# Editing an antibody Fv against N-acetyltransferase yoaa

The target is the bacterial N-acetyltransferase yoaa.

Target sequence: MIHYGFHLPQVHRIEAFIDPDNEGSRRLLLKSGFTQEGHLRDYFYEKGQFVDAVIFAILREEYRADL

Starting Fv, with heavy (H:) and light (L:) chains each numbered sequentially: VH: QVQLVQSGAEVKKPGSSVKVSCKASGGTFYDYAVGWVRQAPGQGLEWVGSVFSFLGATNYARKFQGRVTITADKSSNIAYMELTSLRFEDTAVYYCARSGAFSIGNMYLRFSGGTEVWGQGTTVTVSS VL: QSALTQPPSASGSPGQSVTISCTGTYNDFFNRYGLSWYQQHAGKVPKLMIFEANKRPSGVPDRFSGSKSGNTASLTVSGLQAEDEADYYCSSIDRSTGEPVFGGGTKLTVL

Predicted structure:
Amino acid sequence: MIHYGFHLPQVHRIEAFIDPDNEGSRRLLLKSGFTQEGHLRDYFYEKGQFVDAVIFAILREEYRADL
Amino acid sequence: QVQLVQSGAEVKKPGSSVKVSCKASGGTFYDYAVGWVRQAPGQGLEWVGSVFSFLGATNYARKFQGRVTITADKSSNIAYMELTSLRFEDTAVYYCARSGAFSIGNMYLRFSGGTEVWGQGTTVTVSS
Amino acid sequence: QSALTQPPSASGSPGQSVTISCTGTYNDFFNRYGLSWYQQHAGKVPKLMIFEANKRPSGVPDRFSGSKSGNTASLTVSGLQAEDEADYYCSSIDRSTGEPVFGGGTKLTVL
Repeated sequence: MIHYGFHLPQVHRIEAFIDPDNEGSRRLLLKSGFTQEGHLRDYFYEKGQFVDAVIFAILREEYRADL
Repeated sequence: QVQLVQSGAEVKKPGSSVKVSCKASGGTFYDYAVGWVRQAPGQGLEWVGSVFSFLGATNYARKFQGRVTITADKSSNIAYMELTSLRFEDTAVYYCARSGAFSIGNMYLRFSGGTEVWGQGTTVTVSS
Repeated sequence: QSALTQPPSASGSPGQSVTISCTGTYNDFFNRYGLSWYQQHAGKVPKLMIFEANKRPSGVPDRFSGSKSGNTASLTVSGLQAEDEADYYCSSIDRSTGEPVFGGGTKLTVL
């Protein structure tokens, strides 16, 4: 990361984490150009148990034309 | 570098509305979440709401639900926060910020490769 | 009140270390979303000092460090300097509401 003169990189990667059964968010992310990168088993610990998460991401090269 | 410049101070009567603007220069809001945070005189920071334009998503603090509208115009790089039915307790400095994270429902977003930047603040005084 | 509790004040002498706590209302408060710390000098805009519990943005001195354990997070300021006198806020996302929240703030005085 370059920080001299306040010239910092633009956003390069946007990550989204959703619960595996969140179909509404999954559909929105795919429609918006995100790629599913994994199903993460026992990724969060909450309410006394481990739960899964699904990670999506989009890279700047994939959306910069929409800027 | 990105800078956020907010509209000027406002004096409003109870029951009226205020619309604060926040313009990004040297960058864009489109691939960031934009949050609005206020601070009443002598008090702490309080989240008002956020928008992530890329997904068309907004999240408002329950306290402000029904009175606040937050938008961002991708073509002008201007975000807006409008607060209606103003009360004396809405007197505060209102900040916009380009956030590195955003949550709506059980979807959590993180933004890599940029920095969080705050506007200079807009003083809104509600006075009769 | 806020779902995040901070002591209202803290103090230390130049050169000492001071730790400011931030406590969530349930045991796994910080597990999913992490947290941030903000510094605010009187009359100035807040500045992000720590994100994701323990990471520093570029330009923040390494004498500012963060940690978390259970539902408690800590900001430690080592080698305390006069310019560290400010209000400090923790912030996270409350899983129960889906809302960003700030702690009530801690006024740090440098003696």

Nothing here was measured in the laboratory; all structures and effects on binding are computed predictions.

## H:D31I and H:Y108W

H:Asp31 forms a salt bridge with target Arg60, hydrogen-bonds to Tyr63 and touches Val11 (unprefixed residues are always the target's). H:Tyr108 pairs its backbone with Phe17. What happens with isoleucine and tryptophan in their places?

Prediction: A loss. H:Trp108 adds packing against Phe17, but H:Ile31 retains only contact with Tyr63. Losing polar bonds may outweigh the extra packing, though either edit could be responsible.

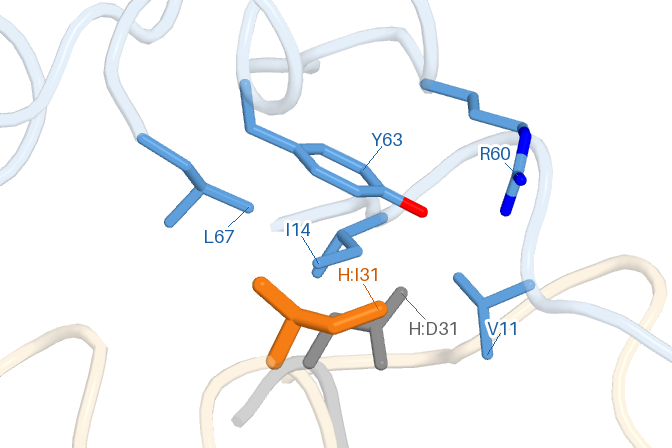
H:D31I near Arg60 and Tyr63, with the old side chain gray, the new one orange and target residues blue. Each close-up shows one of several predicted models, with close polar atoms joined by dashes; the discussion ignores those that don't recur across predictions.

## H:N106Y and H:G113W

In CDR-H3, H:Asn106 grazes Phe17 through Asp19, plus Asn22, while H:Gly113 skims Gln10 through His12. How do aromatic rings fare here?

Prediction: The candidate is far less likely to bind, by the model. No reliable pose emerges, so new contacts cannot be read. One or both rings may be hard to accommodate.

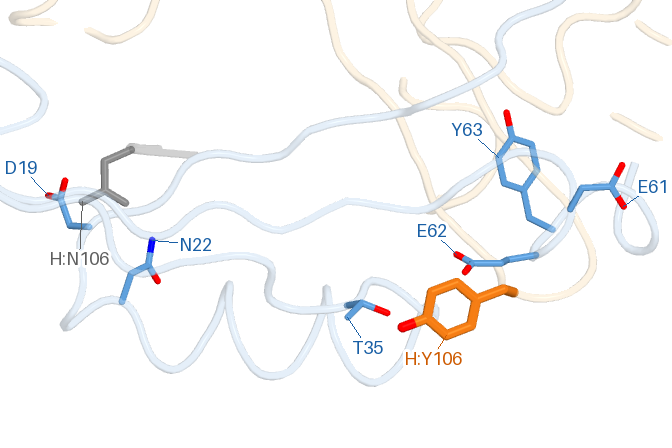
H:N106Y laid onto the working design's pose, with target residues including Asp19 and Asn22.

## H:G113R and L:D28E

H:Gly113 sits lightly beside Gln10 through His12. L:Asp28 touches Glu46 and hydrogen-bonds to the Lys47 backbone. What do longer, charged side chains bring?

Prediction: Essentially no change. H:Arg113 reaches Pro9, while L:Glu28 rests against Tyr45 and Glu46 without the hydrogen bond. Position 113 evidently has room for at least one large residue.

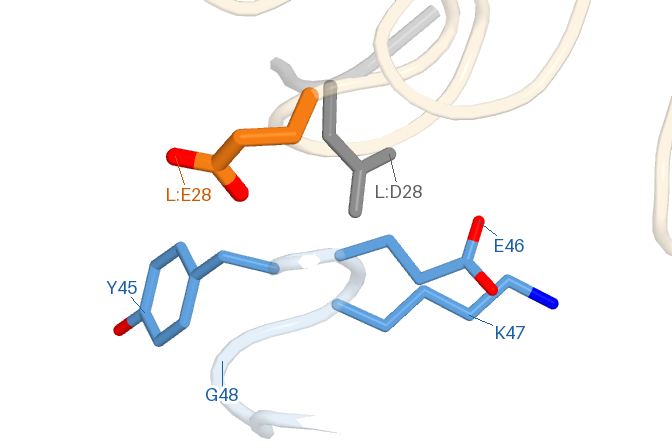
L:D28E beside Tyr45, Glu46 and Lys47.

## H:F111Y and H:S112A

H:Phe111 lies against Ile14. H:Ser112 makes backbone hydrogen bonds with His12 and Arg13 and also packs against Arg13. What follows from adding one hydroxyl and removing another?

Prediction: This is expected to hurt. H:Tyr111 touches Val11 and Ile14, while H:Ala112 keeps the backbone bonds but loses the Arg13 packing. The serine hydroxyl may matter, or tyrosine may suit its nonpolar neighbors poorly.

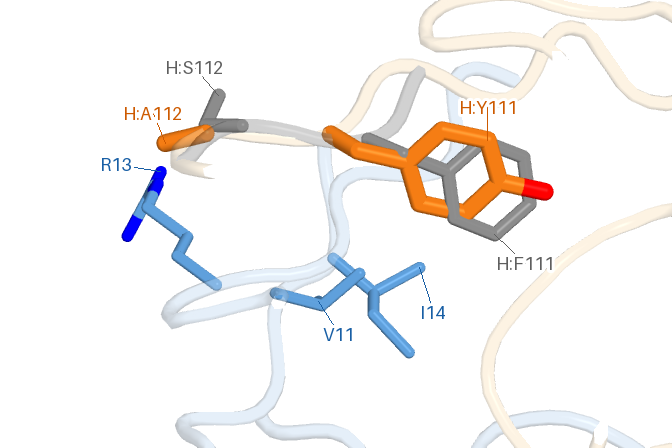
H:F111Y and H:S112A beside Val11, Arg13 and Ile14.

## H:L109G and H:R110N

H:Leu109 rests on Ala16. H:Arg110 binds Glu15 through both backbone and salt bridge, and leans on Phe17. What is the effect of shortening both?

Prediction: A large loss. H:Gly109 hardly reaches the target. H:Asn110 keeps the backbone bond but gives up the salt bridge and Phe17. Backbone pairing alone seems insufficient, and glycine may also loosen the loop.

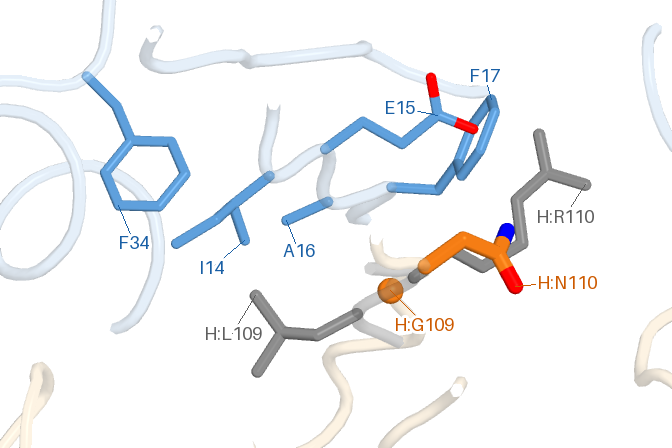
H:L109G and H:R110N along the strand from Ile14 to Phe17.

## H:N106R and L:Y33H

H:Asn106 only brushes the region around Asp19, and L:Tyr33 has no consistent target contact. How does the interface respond to arginine and histidine?

Prediction: A gain, and this candidate becomes the working design. H:Arg106 forms salt bridges with Asp19 and Glu46, while L:His33 settles against Phe17, Tyr43 and Phe44. A positive charge between two acids and a compact ring among aromatics are both plausible contributors.

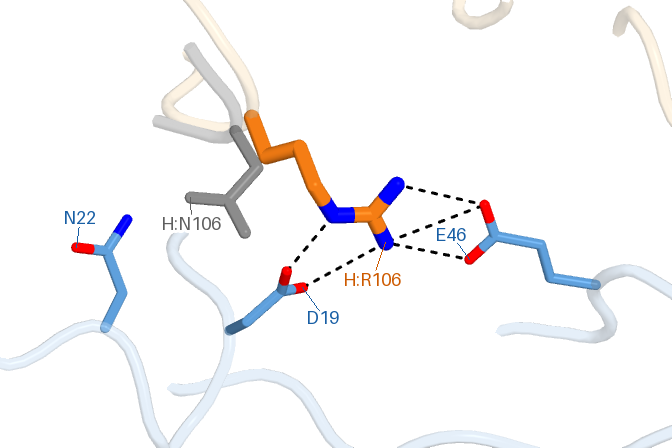
H:N106R with Asp19, Asn22 and Glu46.

## H:D31E and H:L109I

H:Asp31 bonds to Arg60 and Tyr63, and H:Leu109 covers Ala16. Do close chemical relatives behave differently?

Prediction: The candidate is about as likely to bind, by the model. H:Ile109 still covers Ala16. H:Glu31 touches Tyr63 but loses both polar bonds, suggesting that these are dispensable and cannot alone explain the earlier loss involving H:D31I.

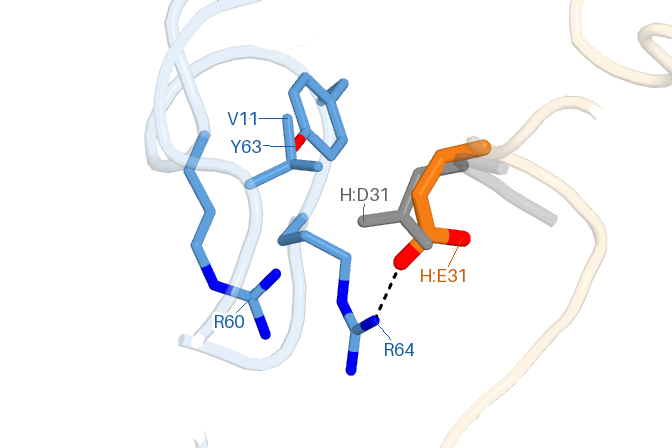
H:D31E near Val11, Arg60 and Tyr63.

## H:Y108D and L:R32A

H:Tyr108 shares a backbone bond with Phe17. L:Arg32 initially contacted Asp19, Phe44 and Glu46, but has no stable partner in the working design. What do aspartate and alanine do?

Prediction: The pair is expected to hurt. H:Asp108 preserves the backbone bond and L:Ala32 makes no lasting contact, while L:Asp28 lets go of Glu46 and Lys47. Both edits make the binder more negative, which may be unfavorable near the target's acids.

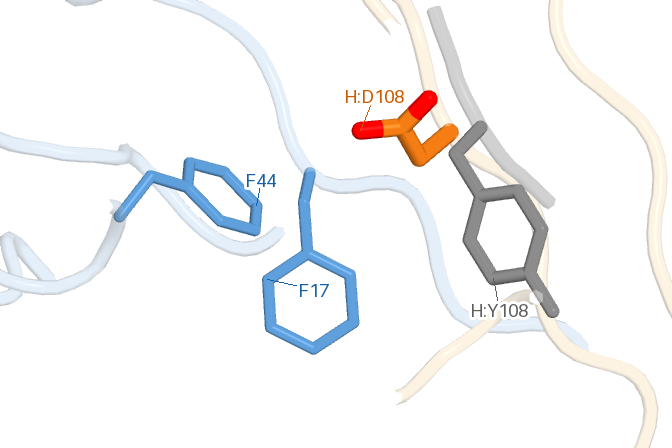
H:Y108D beside Phe17 and Phe44.

## H:R106Y and H:G113K

H:Arg106 bridges Asp19 and Glu46, while H:Gly113 grazes Leu8 and Gln10 through His12. What if the first becomes aromatic and the second positive?

Prediction: Binding becomes much less likely, by the model. H:Tyr106 touches Asp19 without either salt bridge, H:Lys113 finds no regular partner, and H:Ser112 loses its His12 bond. Both candidates with H:Tyr106 fare badly, whereas H:Arg113 was tolerated, so suspicion falls on tyrosine, although it is never tested alone.

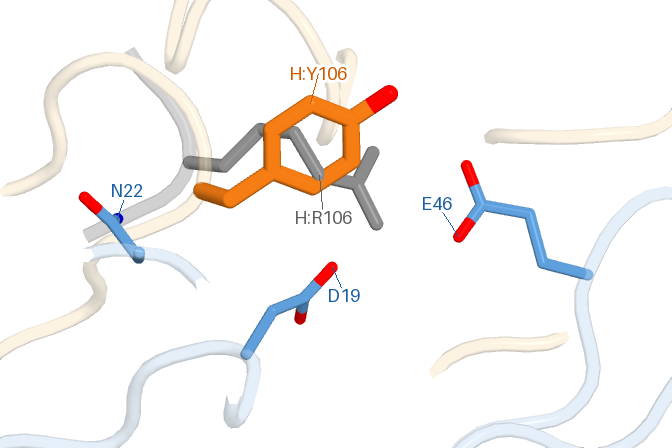
H:R106Y with Asp19, Asn22 and Glu46.

## H:F52W and L:R95Y

H:Phe52 in CDR-H2 packs against Ile14, and L:Arg95 in CDR-L3 forms a salt bridge with Glu46. Where do tryptophan and tyrosine leave the design?

Prediction: With a loss. H:Trp52 adds contact with Phe34, but L:Tyr95 scarcely meets Glu46, and L:His33 slips off Phe17. The missing charge pair is a likely cause, though the bulkier tryptophan could contribute.

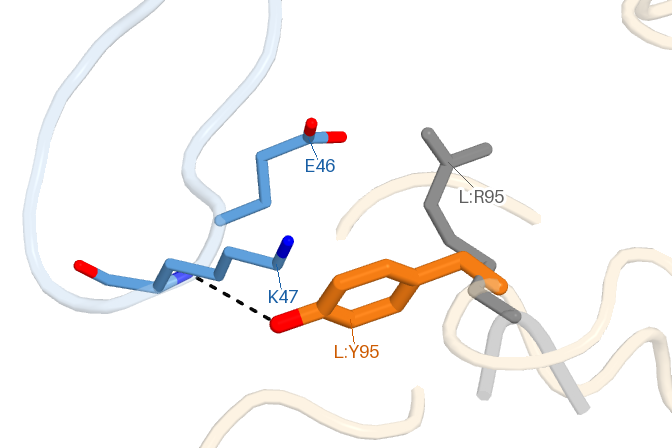
L:R95Y next to Glu46 and Lys47.

## L:R32Y and L:S58I

Neither L:Arg32 nor L:Ser58 holds a persistent target contact. What comes of making these positions more hydrophobic?

Prediction: No appreciable change. Neither replacement engages the target, which probably explains the indifference. L:Asp28 loses its Lys47 hydrogen bond at no apparent cost.

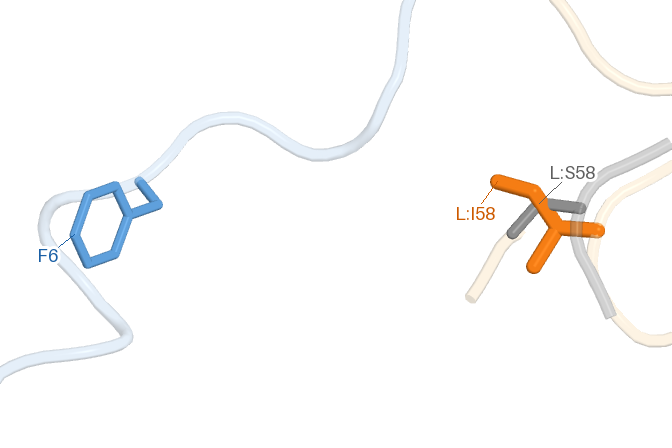
L:S58I with the target's Phe6.

## H:F54A and H:R110P

H:Phe54 nestles among Phe34, Ile58 and Tyr63. H:Arg110 holds Glu15 by backbone and charge, and touches Phe17. How do alanine and proline compare?

Prediction: They are expected to hurt greatly, and the model finds no dependable pose. Alanine would leave the hydrophobic patch unfilled, while proline lacks both the charge and the backbone NH used in strand pairing. Either could account for the result.

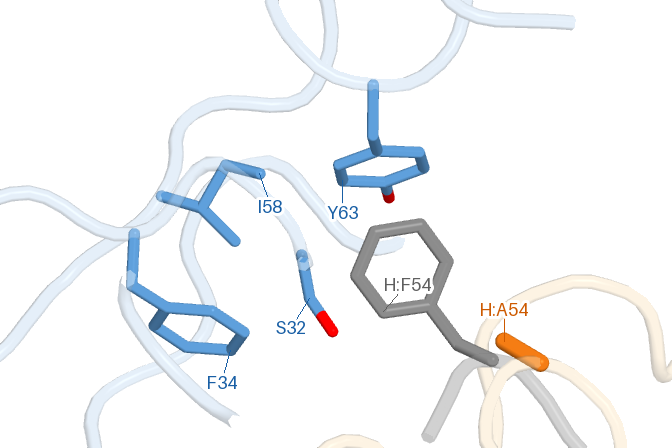
H:F54A laid onto the working design's pose, among Phe34, Ile58 and Tyr63.

## H:F111T and H:S112T

H:Phe111 contacts Val11 and Ile14. H:Ser112 pairs with the His12 and Arg13 backbone and packs against Arg13. What do two threonines do here?

Prediction: This candidate is more likely to bind, by the model, and becomes the working design. H:Thr111 keeps Val11, H:Thr112 keeps the backbone bonds, and H:Phe54 now reaches Ile14. Threonine's branched side chain favors an extended backbone, which may steady the pairing. The Arg13 packing disappears, as it did with alanine, so it seems nonessential.

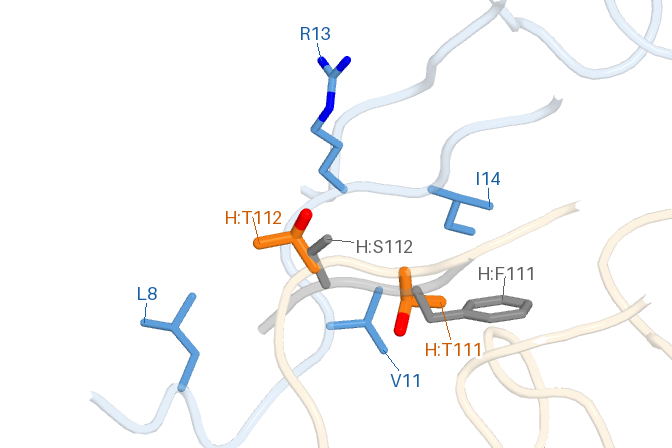
H:F111T and H:S112T beside Val11, Arg13 and Ile14.

## H:A57L and L:F29S

H:Ala57 and L:Phe29 both lack sustained target contacts. Does enlarging one and shrinking the other matter?

Prediction: The outlook barely moves. H:Leu57 reaches Leu28 on a target helix, while L:Ser29 stays unengaged. The extra contact may be too peripheral to count.

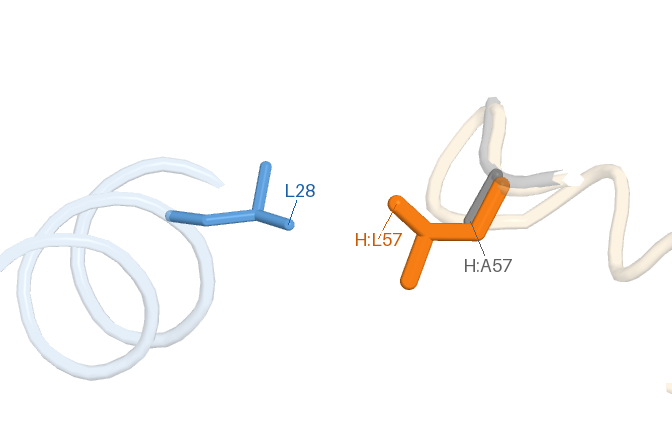
H:A57L beside the target's Leu28.

## H:A101T and H:L109I

H:Ala101 has no regular target partner, and H:Leu109 sits against Ala16. What is the effect of threonine and isoleucine?

Prediction: Neither a gain nor a loss. H:Thr101 remains unengaged and H:Ile109 maintains the Ala16 contact, again suggesting that either leucine or isoleucine serves.

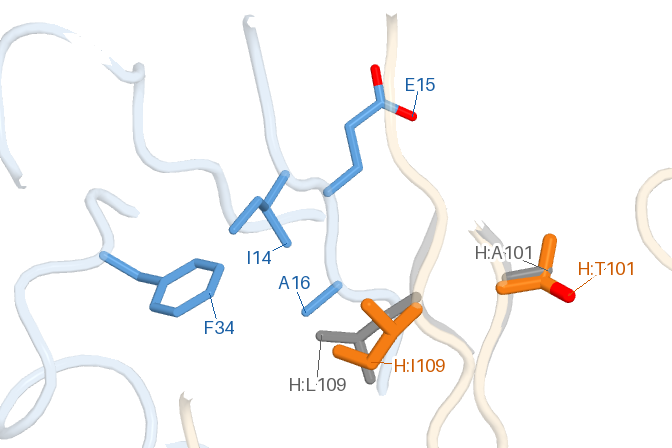
H:A101T and H:L109I, with the target's Ile14, Ala16 and Phe34.

## What this target wants

The best design overall carries H:N106R, H:F111T, H:S112T and L:Y33H. It has a confidently modelled interface and is predicted to bind better than the start.

Final sequence: VH: QVQLVQSGAEVKKPGSSVKVSCKASGGTFYDYAVGWVRQAPGQGLEWVGSVFSFLGATNYARKFQGRVTITADKSSNIAYMELTSLRFEDTAVYYCARSGAFSIGRMYLRTTGGTEVWGQGTTVTVSS VL: QSALTQPPSASGSPGQSVTISCTGTYNDFFNRHGLSWYQQHAGKVPKLMIFEANKRPSGVPDRFSGSKSGNTASLTVSGLQAEDEADYYCSSIDRSTGEPVFGGGTKLTVL

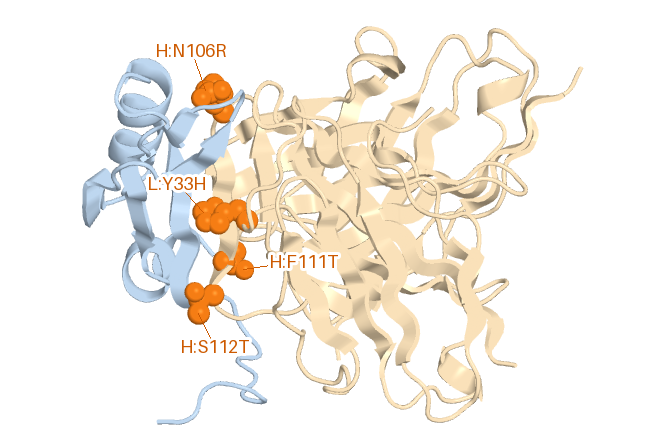
The final complex, with the target pale blue, the binder pale orange and the changed side chains as orange spheres.

The predictions favor an extended CDR-H3 whose backbone pairs with His12, Arg13, Glu15 and Phe17. Along it, they favor tyrosine at H:108, leucine or isoleucine at H:109, and threonines together at H:111 and H:112.

They also favor arginines facing the target's acids: H:Arg106 at Asp19 and Glu46, H:Arg110 at Glu15, and L:Arg95 at Glu46. H:Phe54 fills the patch of Ile14, Phe34, Ile58 and Tyr63, and L:His33 meets Phe17, Tyr43 and Phe44.

Since edits came in pairs, individual blame remains uncertain. Still, the predictions argue against removing those arginines, stripping the side chains at H:54 or H:109, or placing tyrosine at H:106, aspartate at H:108 or proline in the paired strand.